# Substitutions in a minibinder against a MarR family regulator

The target was a MarR family DNA-binding transcriptional regulator from Actinomycetes: MTDEPAHRDDDGDDDRDHDAYSCARAWVALSTAHALVTDRLSAALTESCGLSMNDFEVLLRLNRVAPPGLRLGDLQPAVRLSQPSLSRMIARLAYRGLVRRERDPDDGRSVLISITEAGAAQLRRAAPVHADTLREVLLDRLTPAEHDSLAAVLDRVAGISPVGPPETRSDQI

The starting minibinder had 73 residues: MTLDEELIERLSKYSGYSEEEISKVADKLFSDQVQLLFYFLARQAESGSDEEADRARRQIKSKLKNLIEKNKK

Here is the predicted structure of the unmutated complex.
């Protein structure tokens, strides 16, 4: 028993929801572009450095922190993984010698995670790959004015104030 | 050399601020996202077109000036 072809909803109500269409198209474009860029970044990092995008983000976060490192819970916001998935990823990175896990001697339930010298070296190799890939997929497709407009629009969506020169506003009052 | 040390050296080169000034600001005010933005600007200053590189260098100097002045409070 074969299903009908795709369920199409053109019955009687087409073409009047221009604002709704424009909103949905913007979301699809944003979602599609993000997935494409993320896939390109992950592929480049894997090919050149054997790192996933999440591996890169964890190493980047740990590189900013002096020993003895961070707890697993402090890392979790950086990668949007469940705690069990993050724990397995940290175990893989530790097996590869890129991070170190140590029990907190003052709290036996806490594990502190820090980057190793090998992890820092891998991050240094990965960072230019990440930046160059992003430049290719972003700079090659957009003008500088479009980069600025895109950031401004997406900052509004994220609830972030623009980081521009606010001289006109600072003269108020 | 760590990624942070490498970045601070490059930012100093393109902004004219000392590595010590940049390091203090980086320790207090750089988030992960801010660090990636500065790293991207530094790469663009080195490998972009002449116009992209010039713009990136101006942005590095301007953004660091703002953060350095903010950190003095």
């Amino acid at each position: 028993m074969t299903d009908e072809p795709a369920h199409r909803d053109d019955d009687g109500d087409d073409d009047r929801d221009h604002d709704a269409y424009s909103c949905a198209r913007a979301w699809v474009a944003l979602s599609t572009a993000h997935a494409l860029v993320t896939d390109r970044l992950s592929a480049a990092l894997t090919e050149s450095c054997g790192l996933s995008m999440n591996d890169f983000e964890v190493l980047l976060r740990l590189n900013r922190v002096a020993p003895p490192g961070l707890r697993l819970g402090d890392l979790q916001p950086a990668v949007r993984l469940s705690q069990p998935s993050l724990s397995r990823m940290i175990a893989r990175l530790a097996y590869r010698g890129l991070v170190r896990r140590e029990r907190d001697p003052d709290d036996g339930r806490s594990v502190l995670i820090s980057i190793t010298e090998a992890g820092a070296a891998q991050l240094r190799r990965a960072a230019p790959v990440h930046a160059d890939t992003l430049r290719e997929v972003l700079l090659d497709r957009l003008t500088p004015a479009e980069h600025d407009s895109l950031a401004a629009v997406l900052d509004r969506v994220a609830g972030i104030s623009p980081v521009g020169p606010p001289e006109t506003r600072s003269d108020q009052i | 050399m760590t990624l942070d040390e490498e970045l601070i050296e490059r930012l100093s080169k393109y902004s004219g601020y000392s590595e010590e000034e940049i390091s203090k600001v980086a320790d207090k005010l750089f988030s992960d996202q801010v660090q990636l933005l500065f790293y991207f600007l530094a790469r663009q200053a080195e490998s972009g077109s002449d116009e992209e590189a010039d713009r990136a260098r101006r942005q590095i100097k301007s953004k660091l000036k703002n953060l350095i002045e903010k950190n003095k409070k």

The site was largely helical, with nonpolar target residues (F56, L60, L123, A127, A131, L139) among arginines (R61, R64, R124, R135). Binder helix 3 supplied most of the starting contacts, and helix 1 reached target N63 and R124. Every structure and outcome here reflects a computed picture of the interface, with nothing measured in a laboratory. Each candidate was made from, and compared with, the best design so far, called the parent.

1. In the modelled complex, E19K/Q35Y/F40N bound more favorably than the parent and replaced it. On binder helix 3, Y35 kept the glutamine's contact with target R64 and added L60, a plausible benefit of the broad ring. Binder N40 gave up target L134, R135 and L139 for A131, while position 19 stayed off the interface.

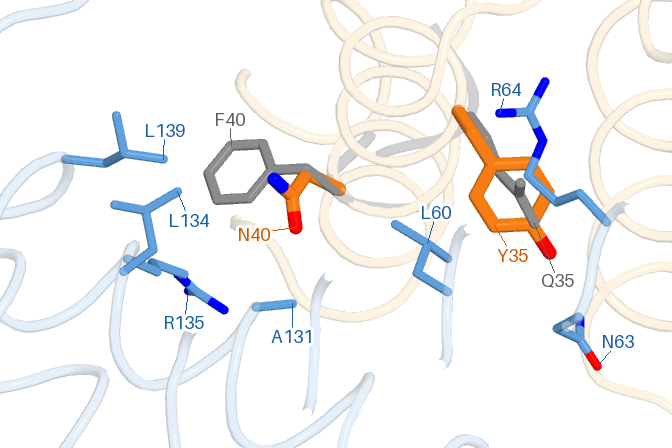
F40N and Q35Y near target L60, R64, A131 and L139, with old side chains gray, new ones orange and target residues blue. Only one of the repeated predictions is pictured each time, with dashes for its possible hydrogen bonds; the text follows the consensus of the predictions, so the two can differ.

2. L3Q/S31E/Y39V was estimated to diminish binding greatly and could not be placed reliably. In the parent, binder L3 rested on target L123, binder Y39 covered target A127, P128 and A131, and binder S31 grazed target R64. Lost nonpolar packing may have been responsible.

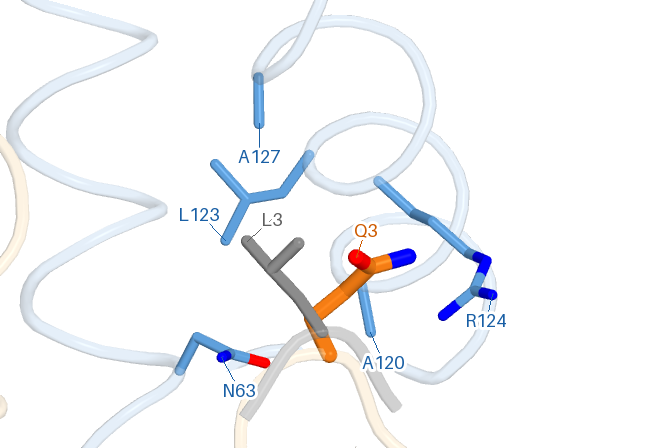
L3Q, laid onto the parent's pose, near target L123, R124 and A127.

3. Had E6Y/Y39S/K63F/N66H been made, binding would probably have been severely compromised. No dependable pose emerged. The substitutions removed the binder's charge partner for target R124 and its ring over A127, P128 and A131, and altered helix 4 residues beside target I173 and S170.

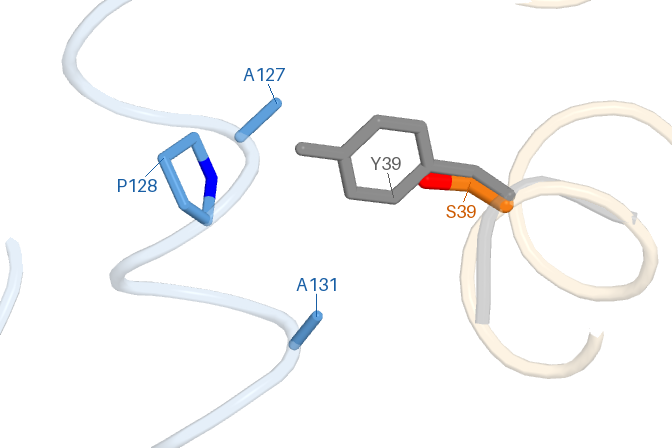
Y39S, laid onto the parent's pose, near target A127, P128 and A131.

4. K73Q appeared to leave predicted binding about the same, and the parent was retained. Neither lysine nor glutamine at the binder's C terminus made lasting contact with the target.

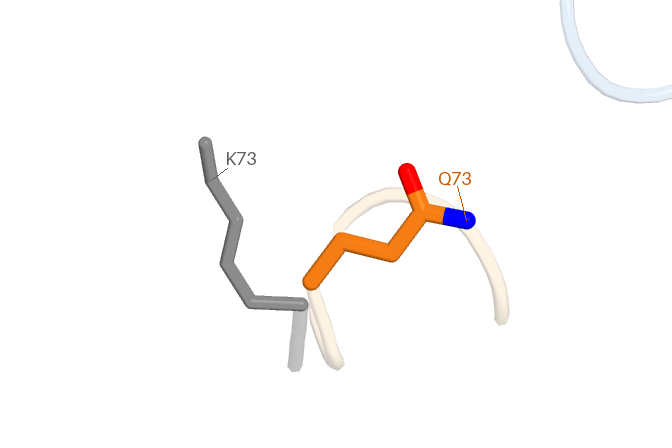
K73Q, with no target residue close enough to draw.

5. As for F30N/R43P/N66L, predicted binding became far worse, with no reliable placement. Binder R43 had paired with target D132 and leaned on P128; proline removed that charge and may have disrupted helix 3. Binder F30 had formed a backbone hydrogen bond with target R64, whereas binder N66 only brushed target S170.

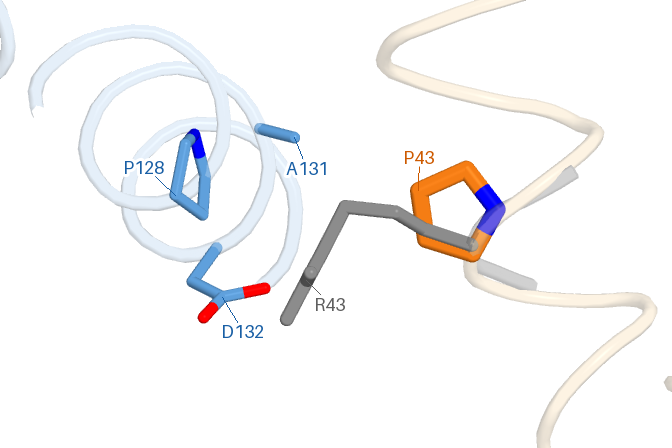
R43P, laid onto the parent's pose, near target P128, A131 and D132.

6. The T2G/F30Y/D32M variant was computed to bind far less favorably than the parent, and its pose was uncertain. Binder D32 had lain against target R61 and formed a salt bridge with R64, which neutral methionine could not reproduce. That loss was a likely cause, though the other substitutions, beside target R124 and R64, could have contributed.

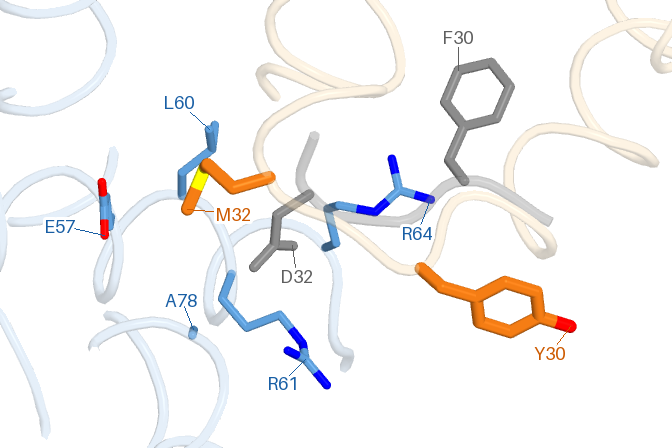
D32M and F30Y near target L60, R61 and R64.

7. The estimate for S31Y/N40K/R55L was sharply diminished binding, without a trustworthy pose. Leucine could not keep the salt bridge from binder R55 to target D148. Lysine at binder position 40, where asparagine had met target A131, may have been repelled by nearby R135.

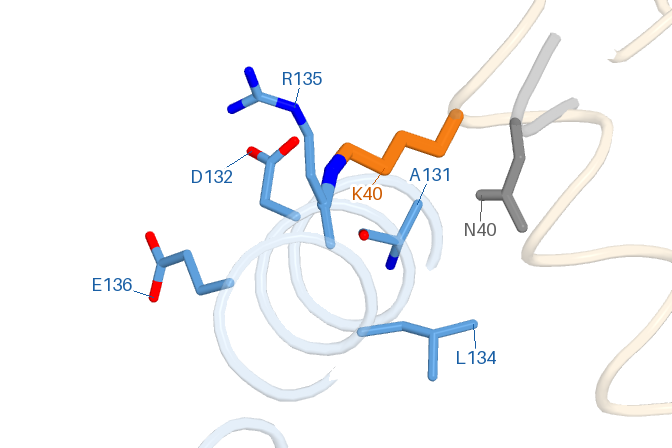
N40K near target A131, D132 and R135.

8. Had N40F been made, binding would be expected to improve, and this candidate became the parent. Asparagine had reached only target A131, whereas the restored phenylalanine also engaged L134, R135 and L139. This isolated substitution suggested that burying more nonpolar surface there helped, and that the first candidate had gained despite F40N.

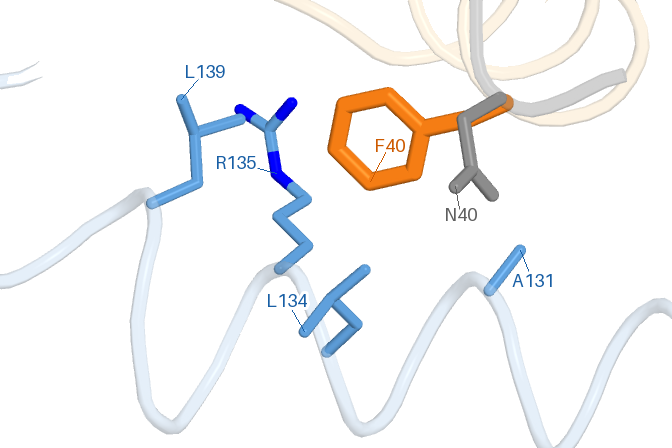
N40F near target A131, L134, R135 and L139.

9. M1Q/A26W/D32W/G48Q appeared to impair predicted binding severely, leaving the binder's position unresolved. Binder D32 had contacted target L60 and R61 and paired with R64. Tryptophan removed the charge and added bulk, and the second tryptophan, also near target R64, may have compounded the crowding.

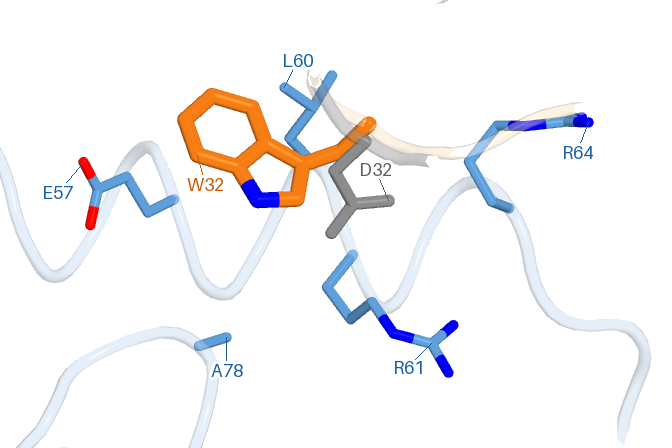
D32W near target L60, R61 and R64.

10. With D4N/D27K/F40N, predicted binding got better, and all three were carried forward. Binder N4 kept the aspartate's hydrogen bond to target N63 and also bonded to its backbone, plausibly because an amide can donate as well as accept. Binder position 27 made no steady contact, and position 40 again retreated to target A131. Since phenylalanine had been favored in isolation, the other substitutions probably outweighed its loss.

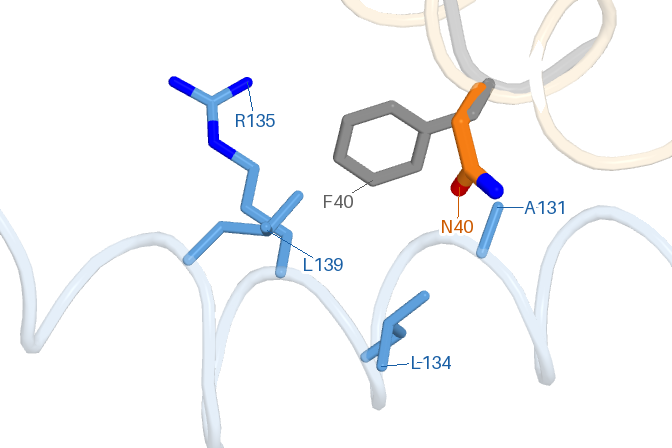
F40N near target A131, L134, R135 and L139.

11. In the computed complex, T2W/E52A/Q59N/N66L bound much less favorably than the parent. Binder W2 found new packing against target I115 and A120, but the pose moved and binder N4 lost its hydrogen bonds to target N63. E52A also removed a salt bridge with target R135. The added packing apparently could not repay these polar losses.

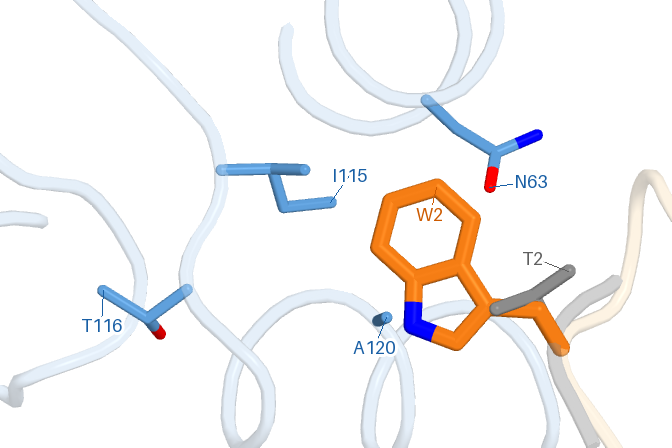
T2W near target N63, I115 and A120.

12. S31D/Y39M/R55Y/K61R was estimated to weaken binding greatly. Binder M39 held target A127 but lost P128 and A131, while binder L3 and D32 came away from target A127 and L60, respectively. New contacts, including those of binder Y55 with target P144 and D148, seemed insufficient compensation.

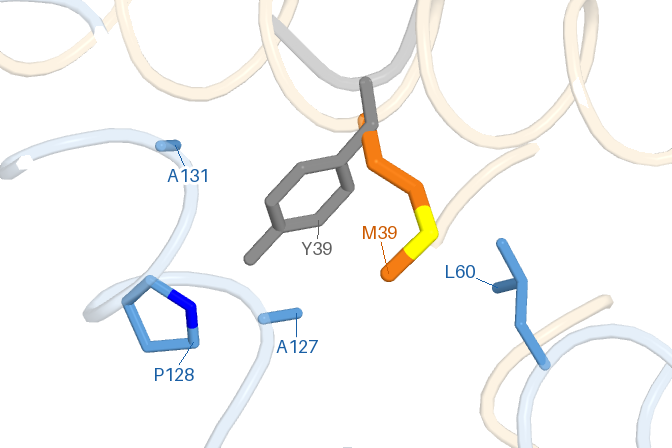
Y39M near target A127, P128 and A131.

13. Had L37A/R55M/R58K/Q59D been introduced, binding would be expected to suffer. Of these binder residues, only R55 had even grazed the target, at P144. The pose shifted, but direct contacts did not explain the result.

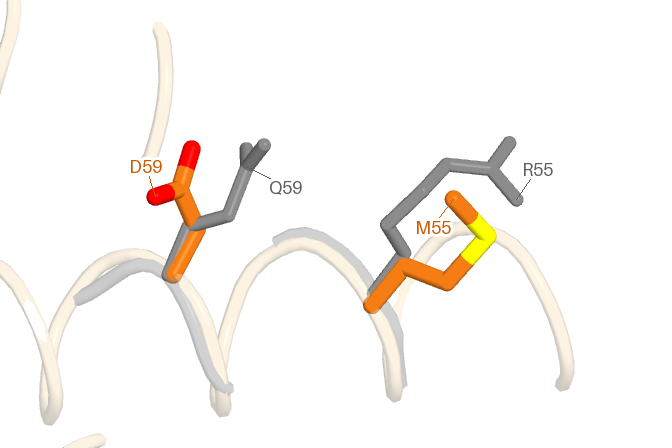
R55M and Q59D, with the parent laid onto the new pose and no target residue close enough to draw.

14. F30K/Y39L/Q44F/S47K appeared to improve predicted binding and gave the next parent. Where glutamine had merely skimmed target R135, binder F44 packed against A131, R135 and L139, returning a ring to that patch. The smaller binder L39 kept only slight contacts. In the shifted pose, binder N40 hydrogen-bonded to target H130, and binder L29 took over from position 30 the backbone bond to target R64. The new ring was a plausible contributor, though never tested alone.

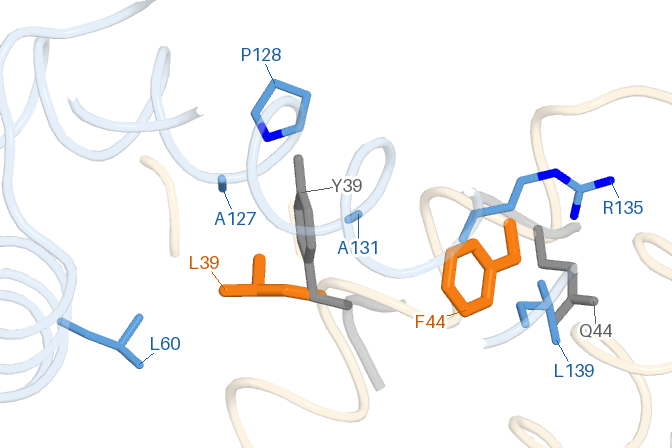
Y39L and Q44F near target A127, A131, R135 and L139.

15. In the case of I8V/S62E/K70E/N71L, computed binding improved, and the set was kept. Binder L71, near the end of helix 4, settled against target I173, where asparagine had made no lasting contact. This nonpolar pairing was the likeliest explanation, as the other positions remained off the interface.

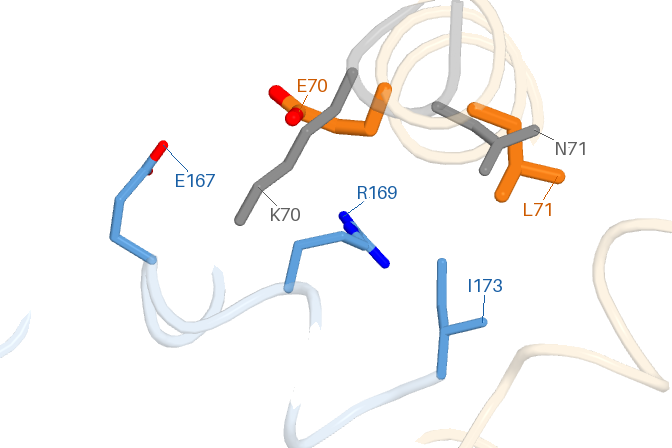
K70E and N71L near target E167, R169 and I173.

16. When modelled with the target, L3D/D32E/Y35N/K47R bound far less favorably than the parent and found no convincing pose. Small polar residues replaced binder L3, which had rested on target L123 and R124, and binder Y35, which had covered target L60 and R64. D32E kept its charge, but its extra length may have strained the salt bridges to target R61 and R64.

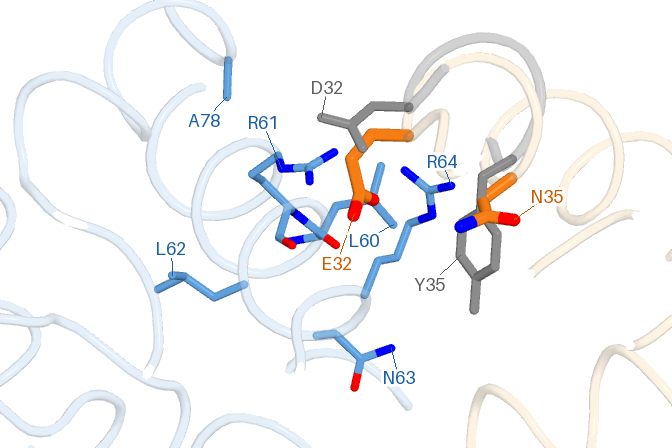
D32E and Y35N, laid onto the parent's pose, near target L60, R61 and R64.

17. N4H/K30H/L39W was estimated to reduce binding greatly. The pose shifted, binder H4 lost the hydrogen bonds to target N63, and binder position 30 left target R64 and D171 for P162, G164 and P166. Binder W39 lay against target A127, but the lost polar anchors probably mattered more.

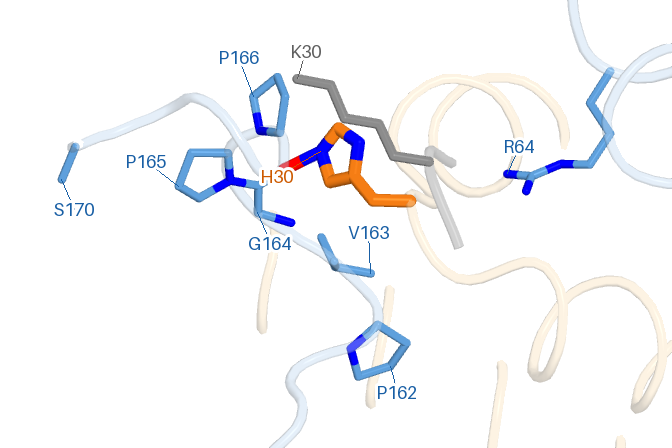
K30H near target R64, P162, G164 and P166.

18. Had L3F/L29P/K30M/F44V been made, binding would be expected to decline. Binder F3 extended the leucine's packing to target N63 and A127 in an altered pose. However, binder P29, lacking a backbone NH, lost the bond to target R64, and binder V44 scarcely reached target R135 and left A131 and L139. Either loss could have outweighed the gain.

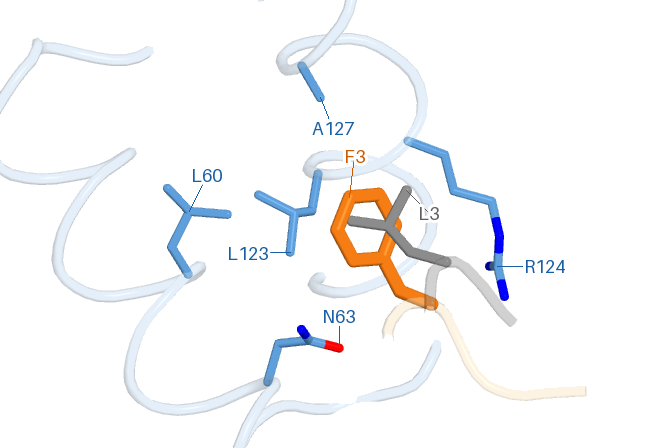
L3F near target N63, L123, R124 and A127.

Candidate 15 was the best design, predicted to bind far better than the start: MTLNEELVERLSKYSGYSKEEISKVAKKLKSDQVYLLFLNLARFAEKGSDEEADRARRQIKEKLKNLIEELKK

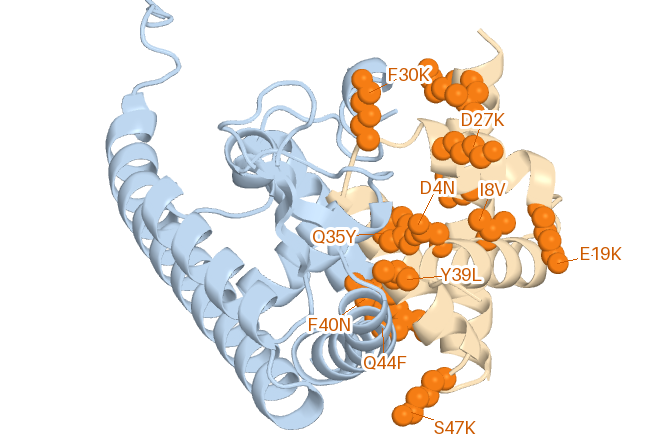
The final complex, with the target pale blue, the binder pale orange and side chains that differ from the start as orange spheres.

The predictions favored an interface carried by binder helix 3. It offered an aspartate at 32 to target R61 and R64, a tyrosine at 35 and leucine at 36 around target L60, and an arginine at 43 to target D132. The target patch of A131, R135 and L139 suited a phenylalanine from binder position 40 or 44; with the ring at 44, binder N40 could bond to target H130. Around this core, the favored binder had a leucine at 3 against target L123, an amide at 4 for target N63, glutamates at 6 and 52 for target R124 and R135, backbone bonds from 29 and 30 to target R64, and a leucine at 71 against target I173.

The predictions disfavored candidates that replaced binder D32, made position 3 polar, put proline at 29 or 43, or gained peripheral contacts while losing target N63. Those warnings came from combined substitutions, so the share of each remained an inference.